The site on this ABM domain-containing protein posed a problem of mixed chemistry. Tryptophan, leucine, methionine and proline side chains lay among charged and polar ones, so a binder had to cover nonpolar surface while accommodating neighbours that are costly to take out of water.

Target sequence: MVYTIVVHLYAKDDPTAISKLQFKLTEASQVYSRDRETVGWHVMQDISDPRKFTIVERYERESSQKYHLENPYWKTFDPFVMPLLEKPMDLMRFEELDPTLGSHVAEESSADPSVGQMYAGAT

Starting design, a 65-residue minibinder: PKYSAAEMVRLWREARENPPSEAKLIELAKAYREMVDEGADFDLSSSEADDMRIFFAQQLAKLAQ

The two are predicted to dock like this:
Amino acid sequence: MVYTIVVHLYAKDDPTAISKLQFKLTEASQVYSRDRETVGWHVMQDISDPRKFTIVERYERESSQKYHLENPYWKTFDPFVMPLLEKPMDLMRFEELDPTLGSHVAEESSADPSVGQMYAGAT
Amino acid sequence: PKYSAAEMVRLWREARENPPSEAKLIELAKAYREMVDEGADFDLSSSEADDMRIFFAQQLAKLAQ
Repeated sequence: MVYTIVVHLYAKDDPTAISKLQFKLTEASQVYSRDRETVGWHVMQDISDPRKFTIVERYERESSQKYHLENPYWKTFDPFVMPLLEKPMDLMRFEELDPTLGSHVAEESSADPSVGQMYAGAT
Repeated sequence: PKYSAAEMVRLWREARENPPSEAKLIELAKAYREMVDEGADFDLSSSEADDMRIFFAQQLAKLAQ
């Protein structure tokens, strides 16, 4: 199952801290999205409160996060980001429920002959 | 090396439950960072390794204030 981490960050009440965090999170998304066995590394800012940021990290499995930890980028990310926060990160960990493996909606697309090709060409 | 990998893991788990002084936490965080740079293997799951990294990074952030 895809292993998902949701991180909530709350910037200090300072426009400079907010813009630095926007910049650094955007950079981190570009860097970490390329890591081995990383499905996605998404960053977002709350539409109402510009101090609120969320990271959604998606890995192929729990052990895949080791490649994220082996990326040396954290050595610059952590000391840049941590001082910008008003409080410690709030971090939650999940196994993503896969809608394709369990229950199906009865309106199946089983007539789609490209399913085998999709798995072979995975894009 | 000031600590073995097993000692560092024990100190991290202990510090989470019963935080020592801020000065001690910063000392541990610096030692942790040095051990990682030297390629230490803490024999942790990926989630525990990430938790330890974040914990010590938060301590080191106090030096940047």

All structures and outcomes here were computed, and none was confirmed by experiment.

The starting binder met the target with two helices. From helix 2, Arg33 and Val36 lay against target Trp74, and Asp37 paired with target Lys75. Helix 3 supplied the rest, running from Ser46 beside target Glu62 to Ala64 beside target Pro83. Each variant was made from, and compared with, the best design up to that point, called the parent.

## Asp50Pro

Within the binder, the Asp50Pro mutation was predicted to decrease affinity sharply. In helix 3 of the parent, Asp50 hydrogen-bonded to target Gln65, lay against Gln65 and Leu69, and formed a salt bridge with Arg93. The variant could not be placed reliably on the target. Proline offers neither polar interaction and also tends to distort a helix, so either effect could have been responsible.

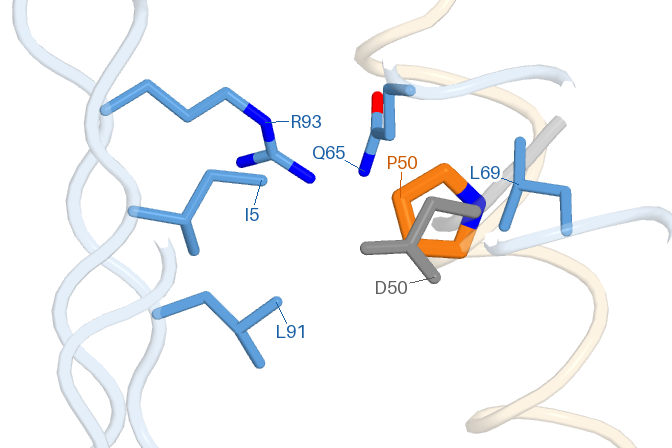
Asp50Pro, with the old side chain in gray, the new one in orange, and target residues including Gln65, Leu69 and Arg93 in blue. Each close-up shows one of several predicted models, with close polar atoms joined by dashes; the discussion ignores those that don't recur across predictions.

## Ser46Phe

The Ser46Phe variant's predicted affinity sank below the parent's. Ser46, early in helix 3, had touched target Glu62 and Gln65 and made a backbone hydrogen bond to Glu62. No dependable binding geometry emerged with phenylalanine, whose rigid ring may have been hard to fit among these polar side chains.

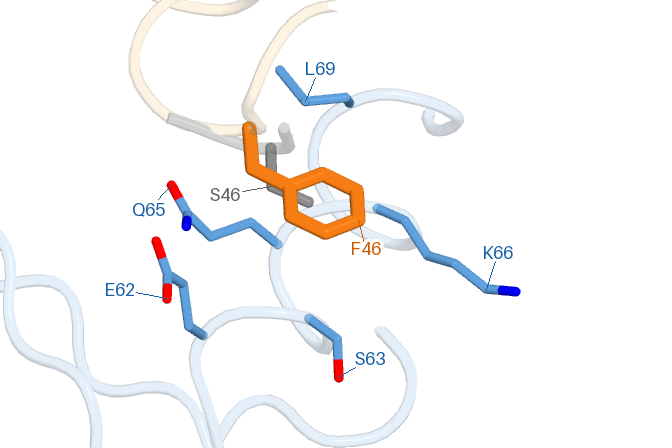
Ser46Phe beside target Glu62, Ser63, Gln65, Lys66 and Leu69.

## Ala61Gln

The Ala61Gln variant was expected to bind far less tightly than the parent. The methyl group of Ala61, late in helix 3, had rested on target Met82 and Pro83. The variant's position on the target was uncertain, but a long polar side chain plausibly suited this close, nonpolar contact poorly.

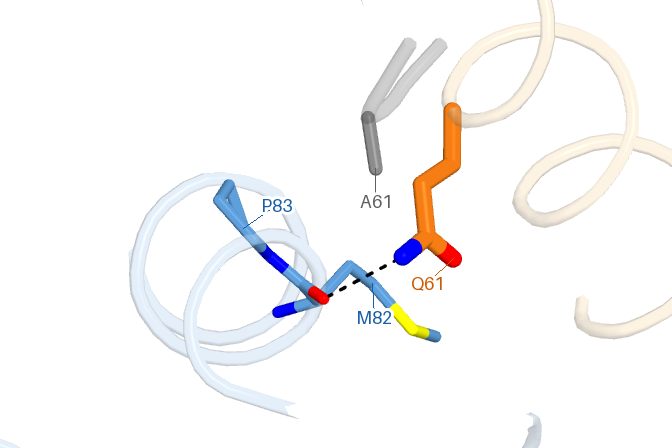
Ala61Gln with target Met82 and Pro83.

## Arg53Tyr

For the Arg53Tyr variant, the computed verdict was strongly detrimental. Arg53, in the middle of helix 3, had lain against target Trp74 and formed a salt bridge with Asp78. Tyrosine gave no convincing complex, suggesting that a neutral ring could not stand in for arginine's flexible chain and charged tip.

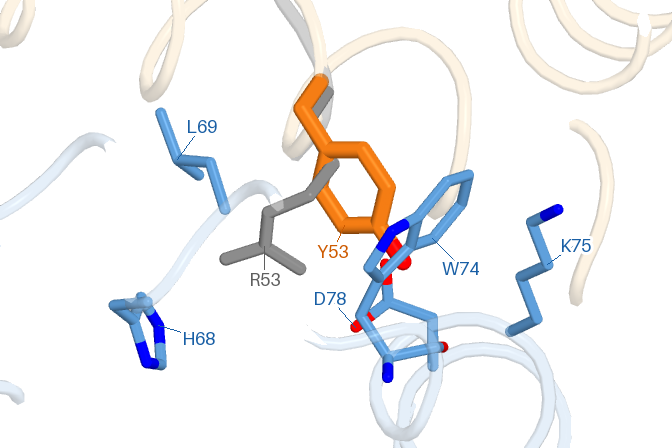
Arg53Tyr laid onto the parent's pose, with target Leu69, Trp74, Lys75 and Asp78.

## Ser46Leu/Ala64Gln

Together, the Ser46Leu/Ala64Gln mutations increased the binder's predicted affinity. At one end of helix 3, Leu46 gave up serine's contacts with target Glu62 and Gln65 and settled against Ser63, Lys66 and Leu69. At the other, Gln64 kept alanine's contact with target Pro83 and also reached Pro79, touching it and hydrogen-bonding to its backbone. Binder Ser47 lost its backbone hydrogen bond to target Glu62, and binder Asp50 lost its packing against target Gln65.

The new nonpolar contacts and hydrogen bond may have outweighed these losses, although neither mutation was tested alone and the credit could not be divided. Both were carried forward in the new parent.

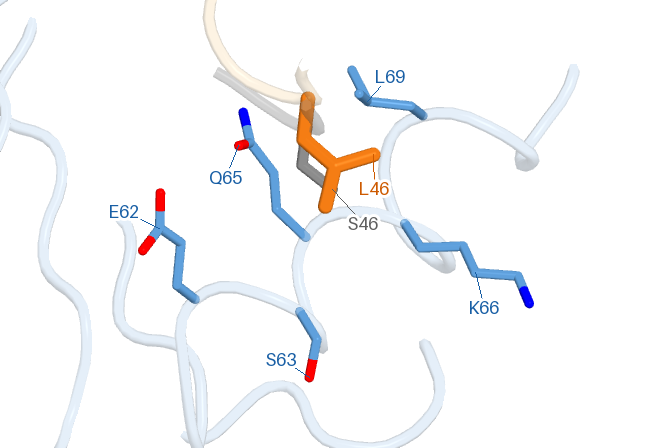
Ser46Leu among target Glu62, Ser63, Gln65, Lys66 and Leu69.

## Ile54Leu

The Ile54Leu variant's modelled affinity fell below the parent's. Ile54, in helix 3, only grazed target Met82 and Leu91 in this parent. Leucine brushed those two as well as Asp78 and Met89, while binder Gln58 lost its contact with target Met82. Moving the side chain's branch point may have disturbed that neighbouring contact without supplying a firm one in return.

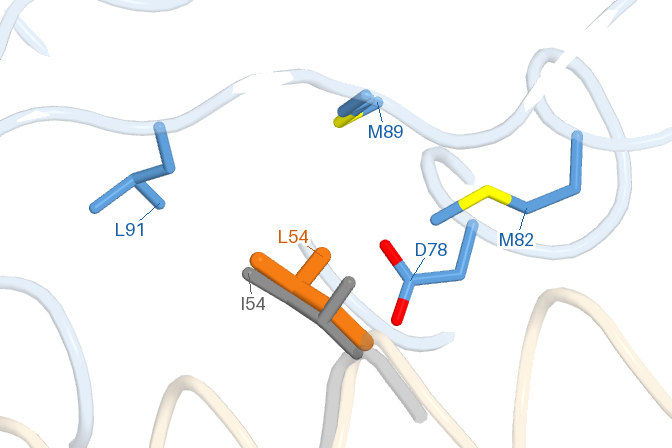
Ile54Leu with target Asp78, Met82, Met89 and Leu91.

## Ala61Phe

The Ala61Phe variant was predicted to bind less tightly than the parent. The ring kept alanine's contacts with target Met82 and Pro83 and added Asp78 and Pro79. However, binder Gln64 lost both its hydrogen bond and its packing with target Pro79, and binder Asp50 lost its hydrogen bond to target Gln65. The extra bulk probably shifted helix 3, gaining local contact at the expense of interactions along its length.

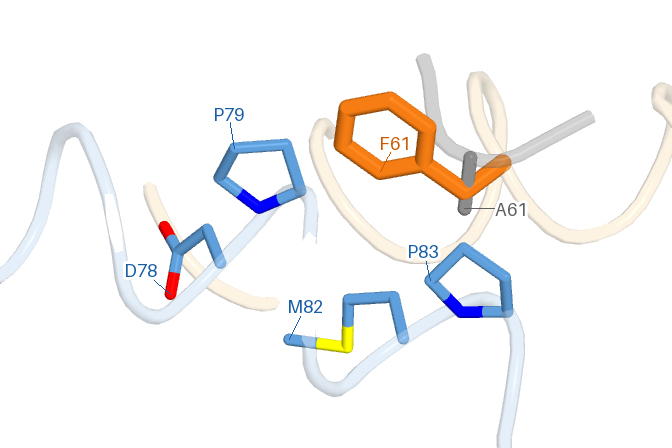
Ala61Phe beside target Asp78, Pro79, Met82 and Pro83.

## Arg33Trp

The prediction for the Arg33Trp variant was strongly beneficial. Arg33, in helix 2, had lain against target Trp74 and Lys75, and tryptophan kept both contacts while extending to Pro79. A broad aromatic ring probably suited this tryptophan and proline surface, and it also removed a positive charge from beside target Lys75.

Helix 3 adjusted too. Binder Arg53 exchanged its salt bridge with target Asp78 for contact with Leu69 and a hydrogen bond to that residue's backbone. Binder Ile54 gained contact with target Met89, while binder Gln64 no longer rested on target Pro79. This variant became the parent, carrying Trp33, Leu46 and Gln64.

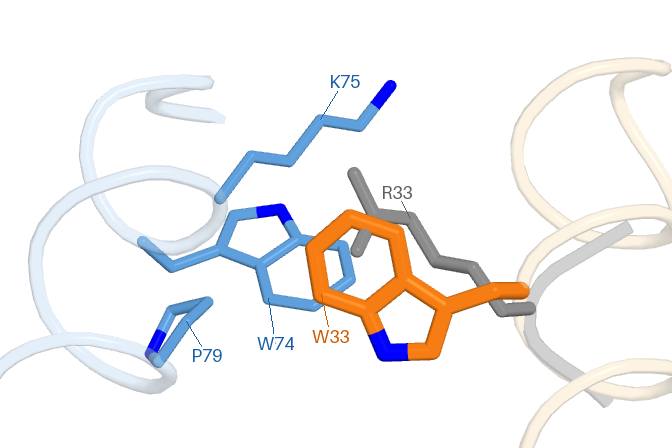
Arg33Trp with target Trp74, Lys75 and Pro79.

## Arg53Val

The Arg53Val mutation greatly decreased the binder's computed affinity. Arg53 now lay across target Leu69 and Trp74 and hydrogen-bonded to the Leu69 backbone. With valine, no reliable arrangement was found. Its short side chain cannot donate a hydrogen bond and probably could not span the same surface.

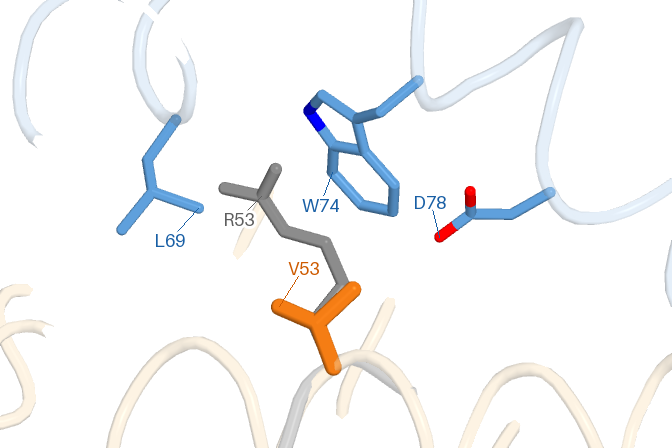
Arg53Val superimposed on the parent's pose, with target Leu69, Trp74 and Asp78.

## Ile54Tyr

The Ile54Tyr variant's predicted affinity dropped far below the parent's. Ile54 had been in contact with target Met89, and the variant had no well-defined placement. Taken with the leucine result, this suggested a space that suited isoleucine's compact shape and had little room for a large ring with a polar tip.

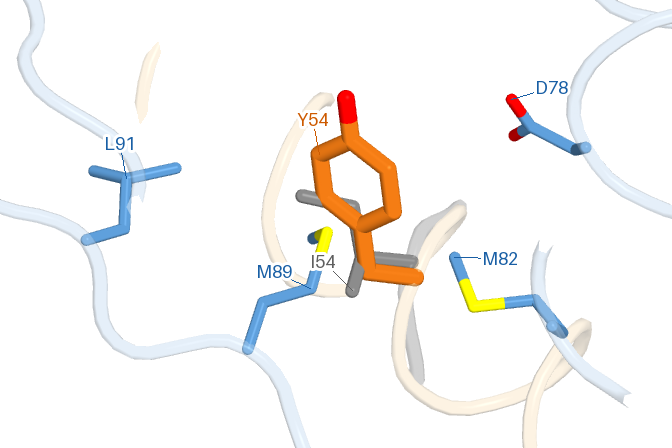
Ile54Tyr among target Asp78, Met82, Met89 and Leu91.

## Ser47Glu

The Ser47Glu variant was expected to bind much more weakly than the parent. Ser47, in helix 3, had sat against target Arg93 and made a backbone hydrogen bond to it. Although glutamate can pair with arginine, no trustworthy complex resulted. The approach may have been too close for a longer side chain, or another acid may have been unwelcome near target Glu62.

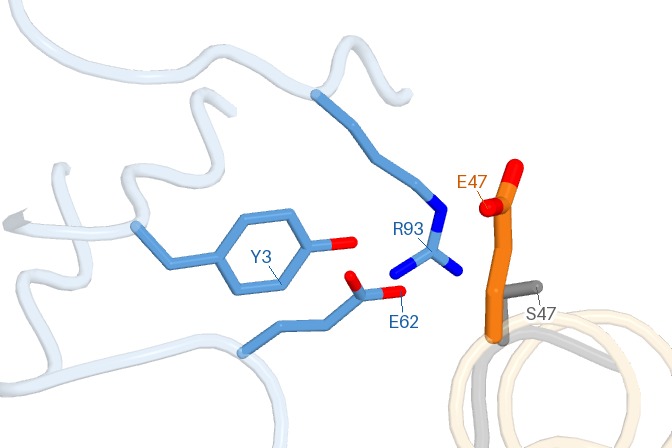
Ser47Glu with target Tyr3, Glu62 and Arg93.

## Ala61Tyr

For the Ala61Tyr variant, the modelled effect was severely detrimental. Alanine had fitted against target Met82 and Pro83, whereas tyrosine left the binder without a dependable position. As with phenylalanine, a ring probably took up more room than helix 3 could spare here.

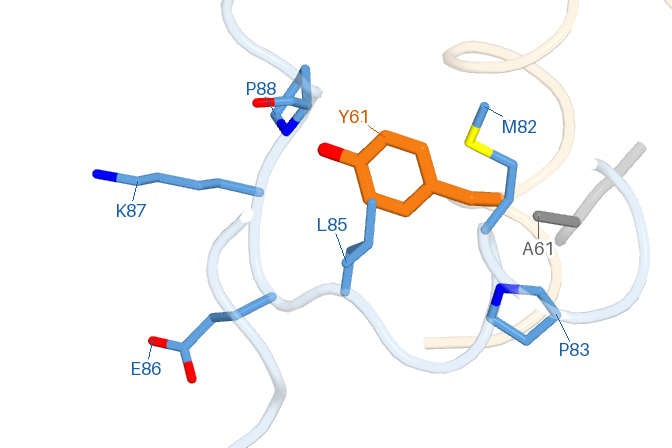
Ala61Tyr near target Met82, Pro83, Leu85 and Pro88.

## Leu46Glu

Within the binder, the Leu46Glu mutation caused a large decrease in predicted affinity. Leu46 had been lying against target Ser63, Gln65, Lys66 and Leu69, and the variant's binding mode was unresolved. Leucine probably covered target Leu69 and the hydrocarbon parts of the polar residues, a role that would suit a carboxylate poorly even with a lysine nearby.

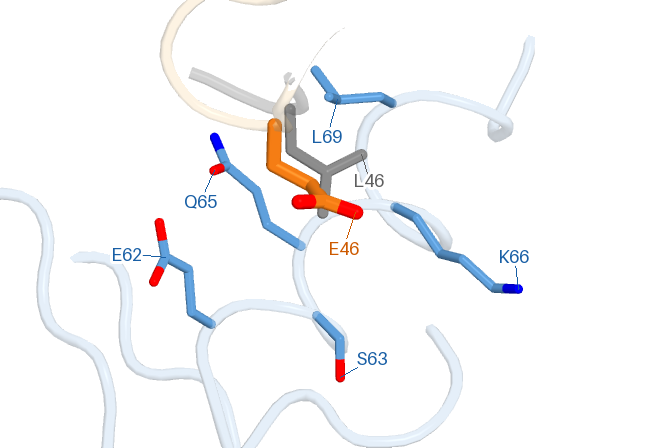
Leu46Glu beside target Glu62, Ser63, Gln65, Lys66 and Leu69.

## Arg53Lys

The Arg53Lys variant's computed affinity sank far below the parent's. Lysine preserved the positive charge, yet yielded no credible complex. The contacts with target Leu69 and Trp74 therefore seemed to need more than charge, perhaps the reach, flat face and multiple hydrogen-bond donors of arginine's guanidinium group.

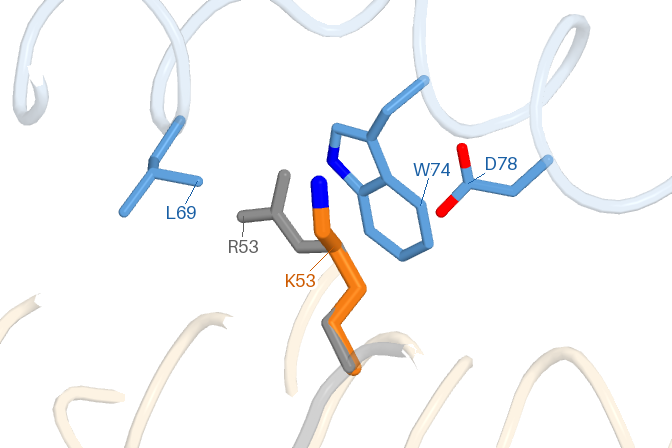
Arg53Lys with target Leu69, Trp74 and Asp78.

## Ala61Val

The Ala61Val variant was predicted to bind far less tightly than the parent. Valine kept the side chain facing target Met82 and Pro83 nonpolar, but the binder could no longer be positioned with confidence. Even two extra carbons may have crowded the contact, and valine is also less favorable in a helix than alanine.

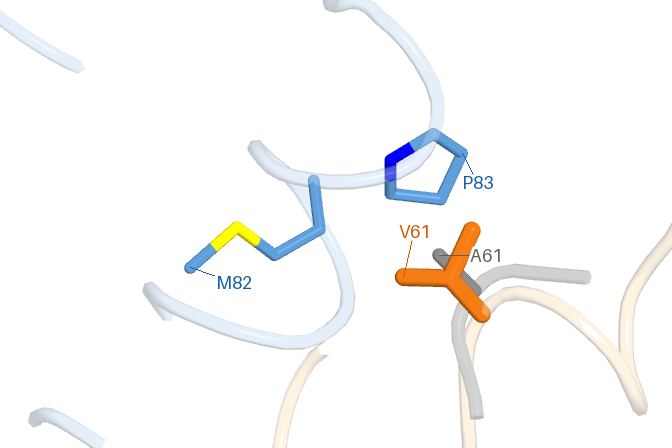
Ala61Val beside target Met82 and Pro83.

## Ala57Lys

The computed verdict on the Ala57Lys variant was strongly detrimental. Ala57, one helical turn before Ala61, had rested on target Met82. No clear bound arrangement emerged with lysine. Any attraction to nearby target Asp78 was presumably outweighed by putting a long, charged chain where a methyl group had fitted.

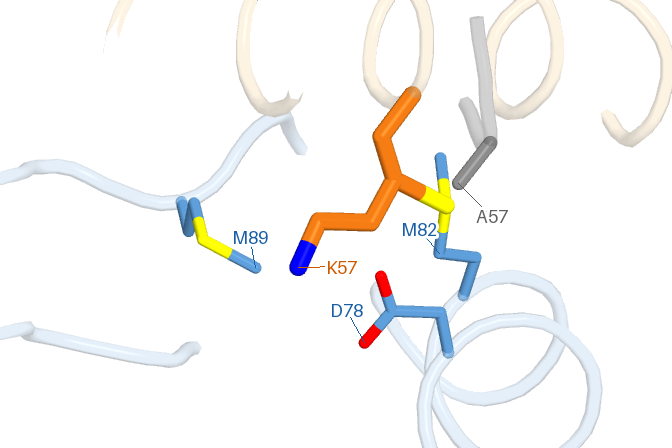
Ala57Lys with target Asp78, Met82 and Met89.

## Asp50Glu

The Asp50Glu mutation increased the binder's predicted affinity. Glutamate retained aspartate's hydrogen bond to target Gln65, its contact with Leu69 and its salt bridge with Arg93, and it also reached Leu91. The longer side chain brought its negative charge close to target Glu57, but the added nonpolar contact apparently outweighed that repulsion. Glu50 joined Trp33, Leu46 and Gln64 in the new parent.

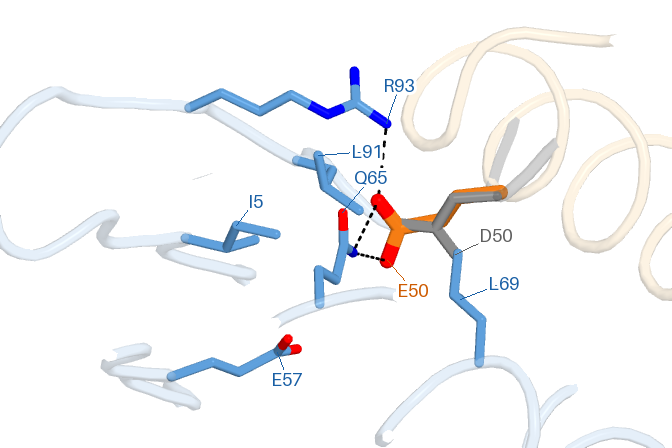
Asp50Glu among target Glu57, Gln65, Leu69, Leu91 and Arg93.

## Glu50Lys/Arg53His

The Glu50Lys/Arg53His variant's modelled affinity fell far below the parent's. Lysine put a positive charge where Glu50 had paired with target Arg93, and histidine shortened the side chain that had reached target Trp74 and the Leu69 backbone. The variant had no reliable placement. Either mutation could have been damaging, and their effects were not separated.

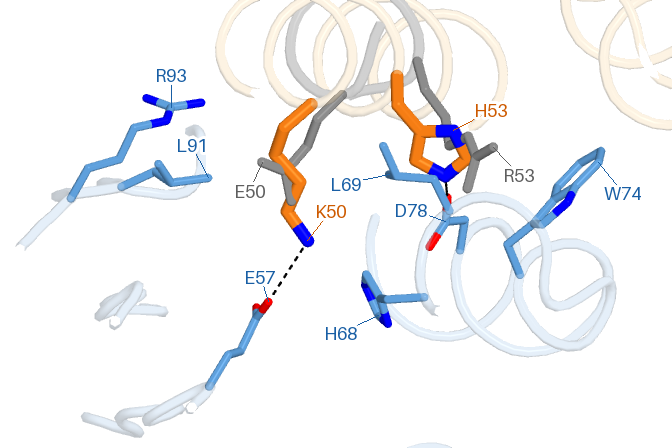
Glu50Lys/Arg53His with target Glu57, Leu69, Trp74, Asp78 and Arg93.

## Leu46Val

The Leu46Val variant was expected to bind much less tightly than the parent. Valine still touched target Gln65, Lys66 and Leu69, while trading Ser63 for Glu62. That small change in contacts did not explain so large an effect, although valine's shorter reach and weaker preference for helices may have contributed.

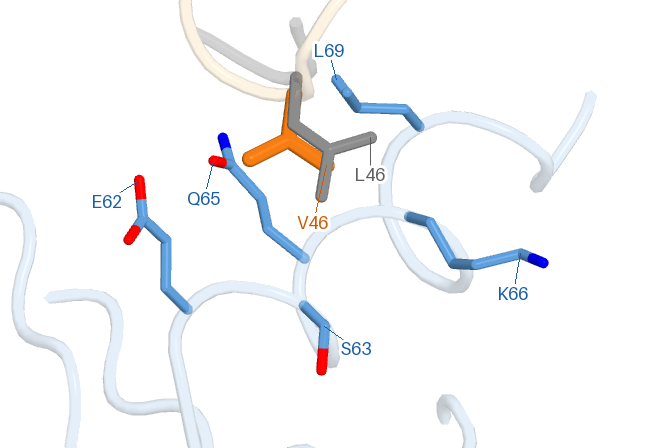
Leu46Val among target Glu62, Ser63, Gln65, Lys66 and Leu69.

## The final design and the target's preferences

The best design was Arg33Trp/Ser46Leu/Asp50Glu/Ala64Gln. It was predicted to bind far better than the starting design, and its interface was modelled with confidence.

Final sequence: PKYSAAEMVRLWREARENPPSEAKLIELAKAYWEMVDEGADFDLSLSEAEDMRIFFAQQLAKLQQ

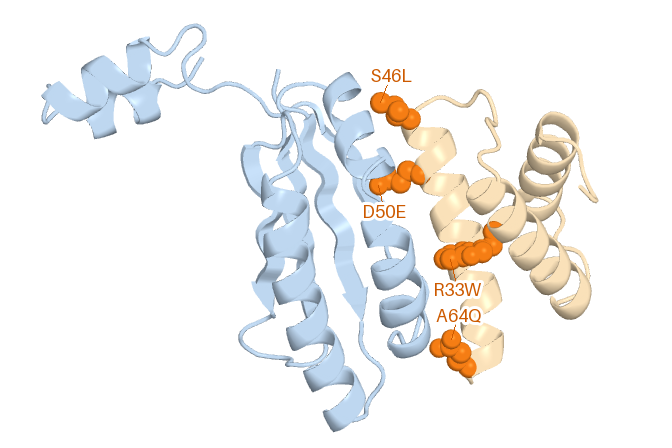
The whole final complex, with the target in pale blue, the binder in pale orange, and the side chains that differ from the start as orange spheres.

The predictions favored a binder whose helix 3 carried most of the interface, with leucine at 46 against target Leu69 and its polar neighbours. Position 50 did best with glutamate, which joined target Gln65 and Arg93 while reaching Leu91. At 53 they favored arginine specifically, lying on target Trp74 and bonding to the Leu69 backbone, and at 54 isoleucine against target Met89. Small side chains were preferred elsewhere: serine at 47 beside target Arg93, and alanines at 57 and 61 over target Met82. On helix 2, they favored tryptophan at 33 across target Trp74, Lys75 and Pro79.

Binder Gln64 was retained, though its own contribution remained unknown. Binder Val36 and Gln58 added packing, and binder Asp37 and Asp51 formed salt bridges with target Lys75 and Arg93 respectively, but none of these four was varied.

The predictions argued against enlarging binder positions 47, 57 or 61, placing proline at 50, or putting phenylalanine or glutamate at 46. They also disfavored the seemingly conservative Arg53Lys, Ile54Leu and Leu46Val, which suggested that this target selects for side-chain length and shape as well as charge and polarity.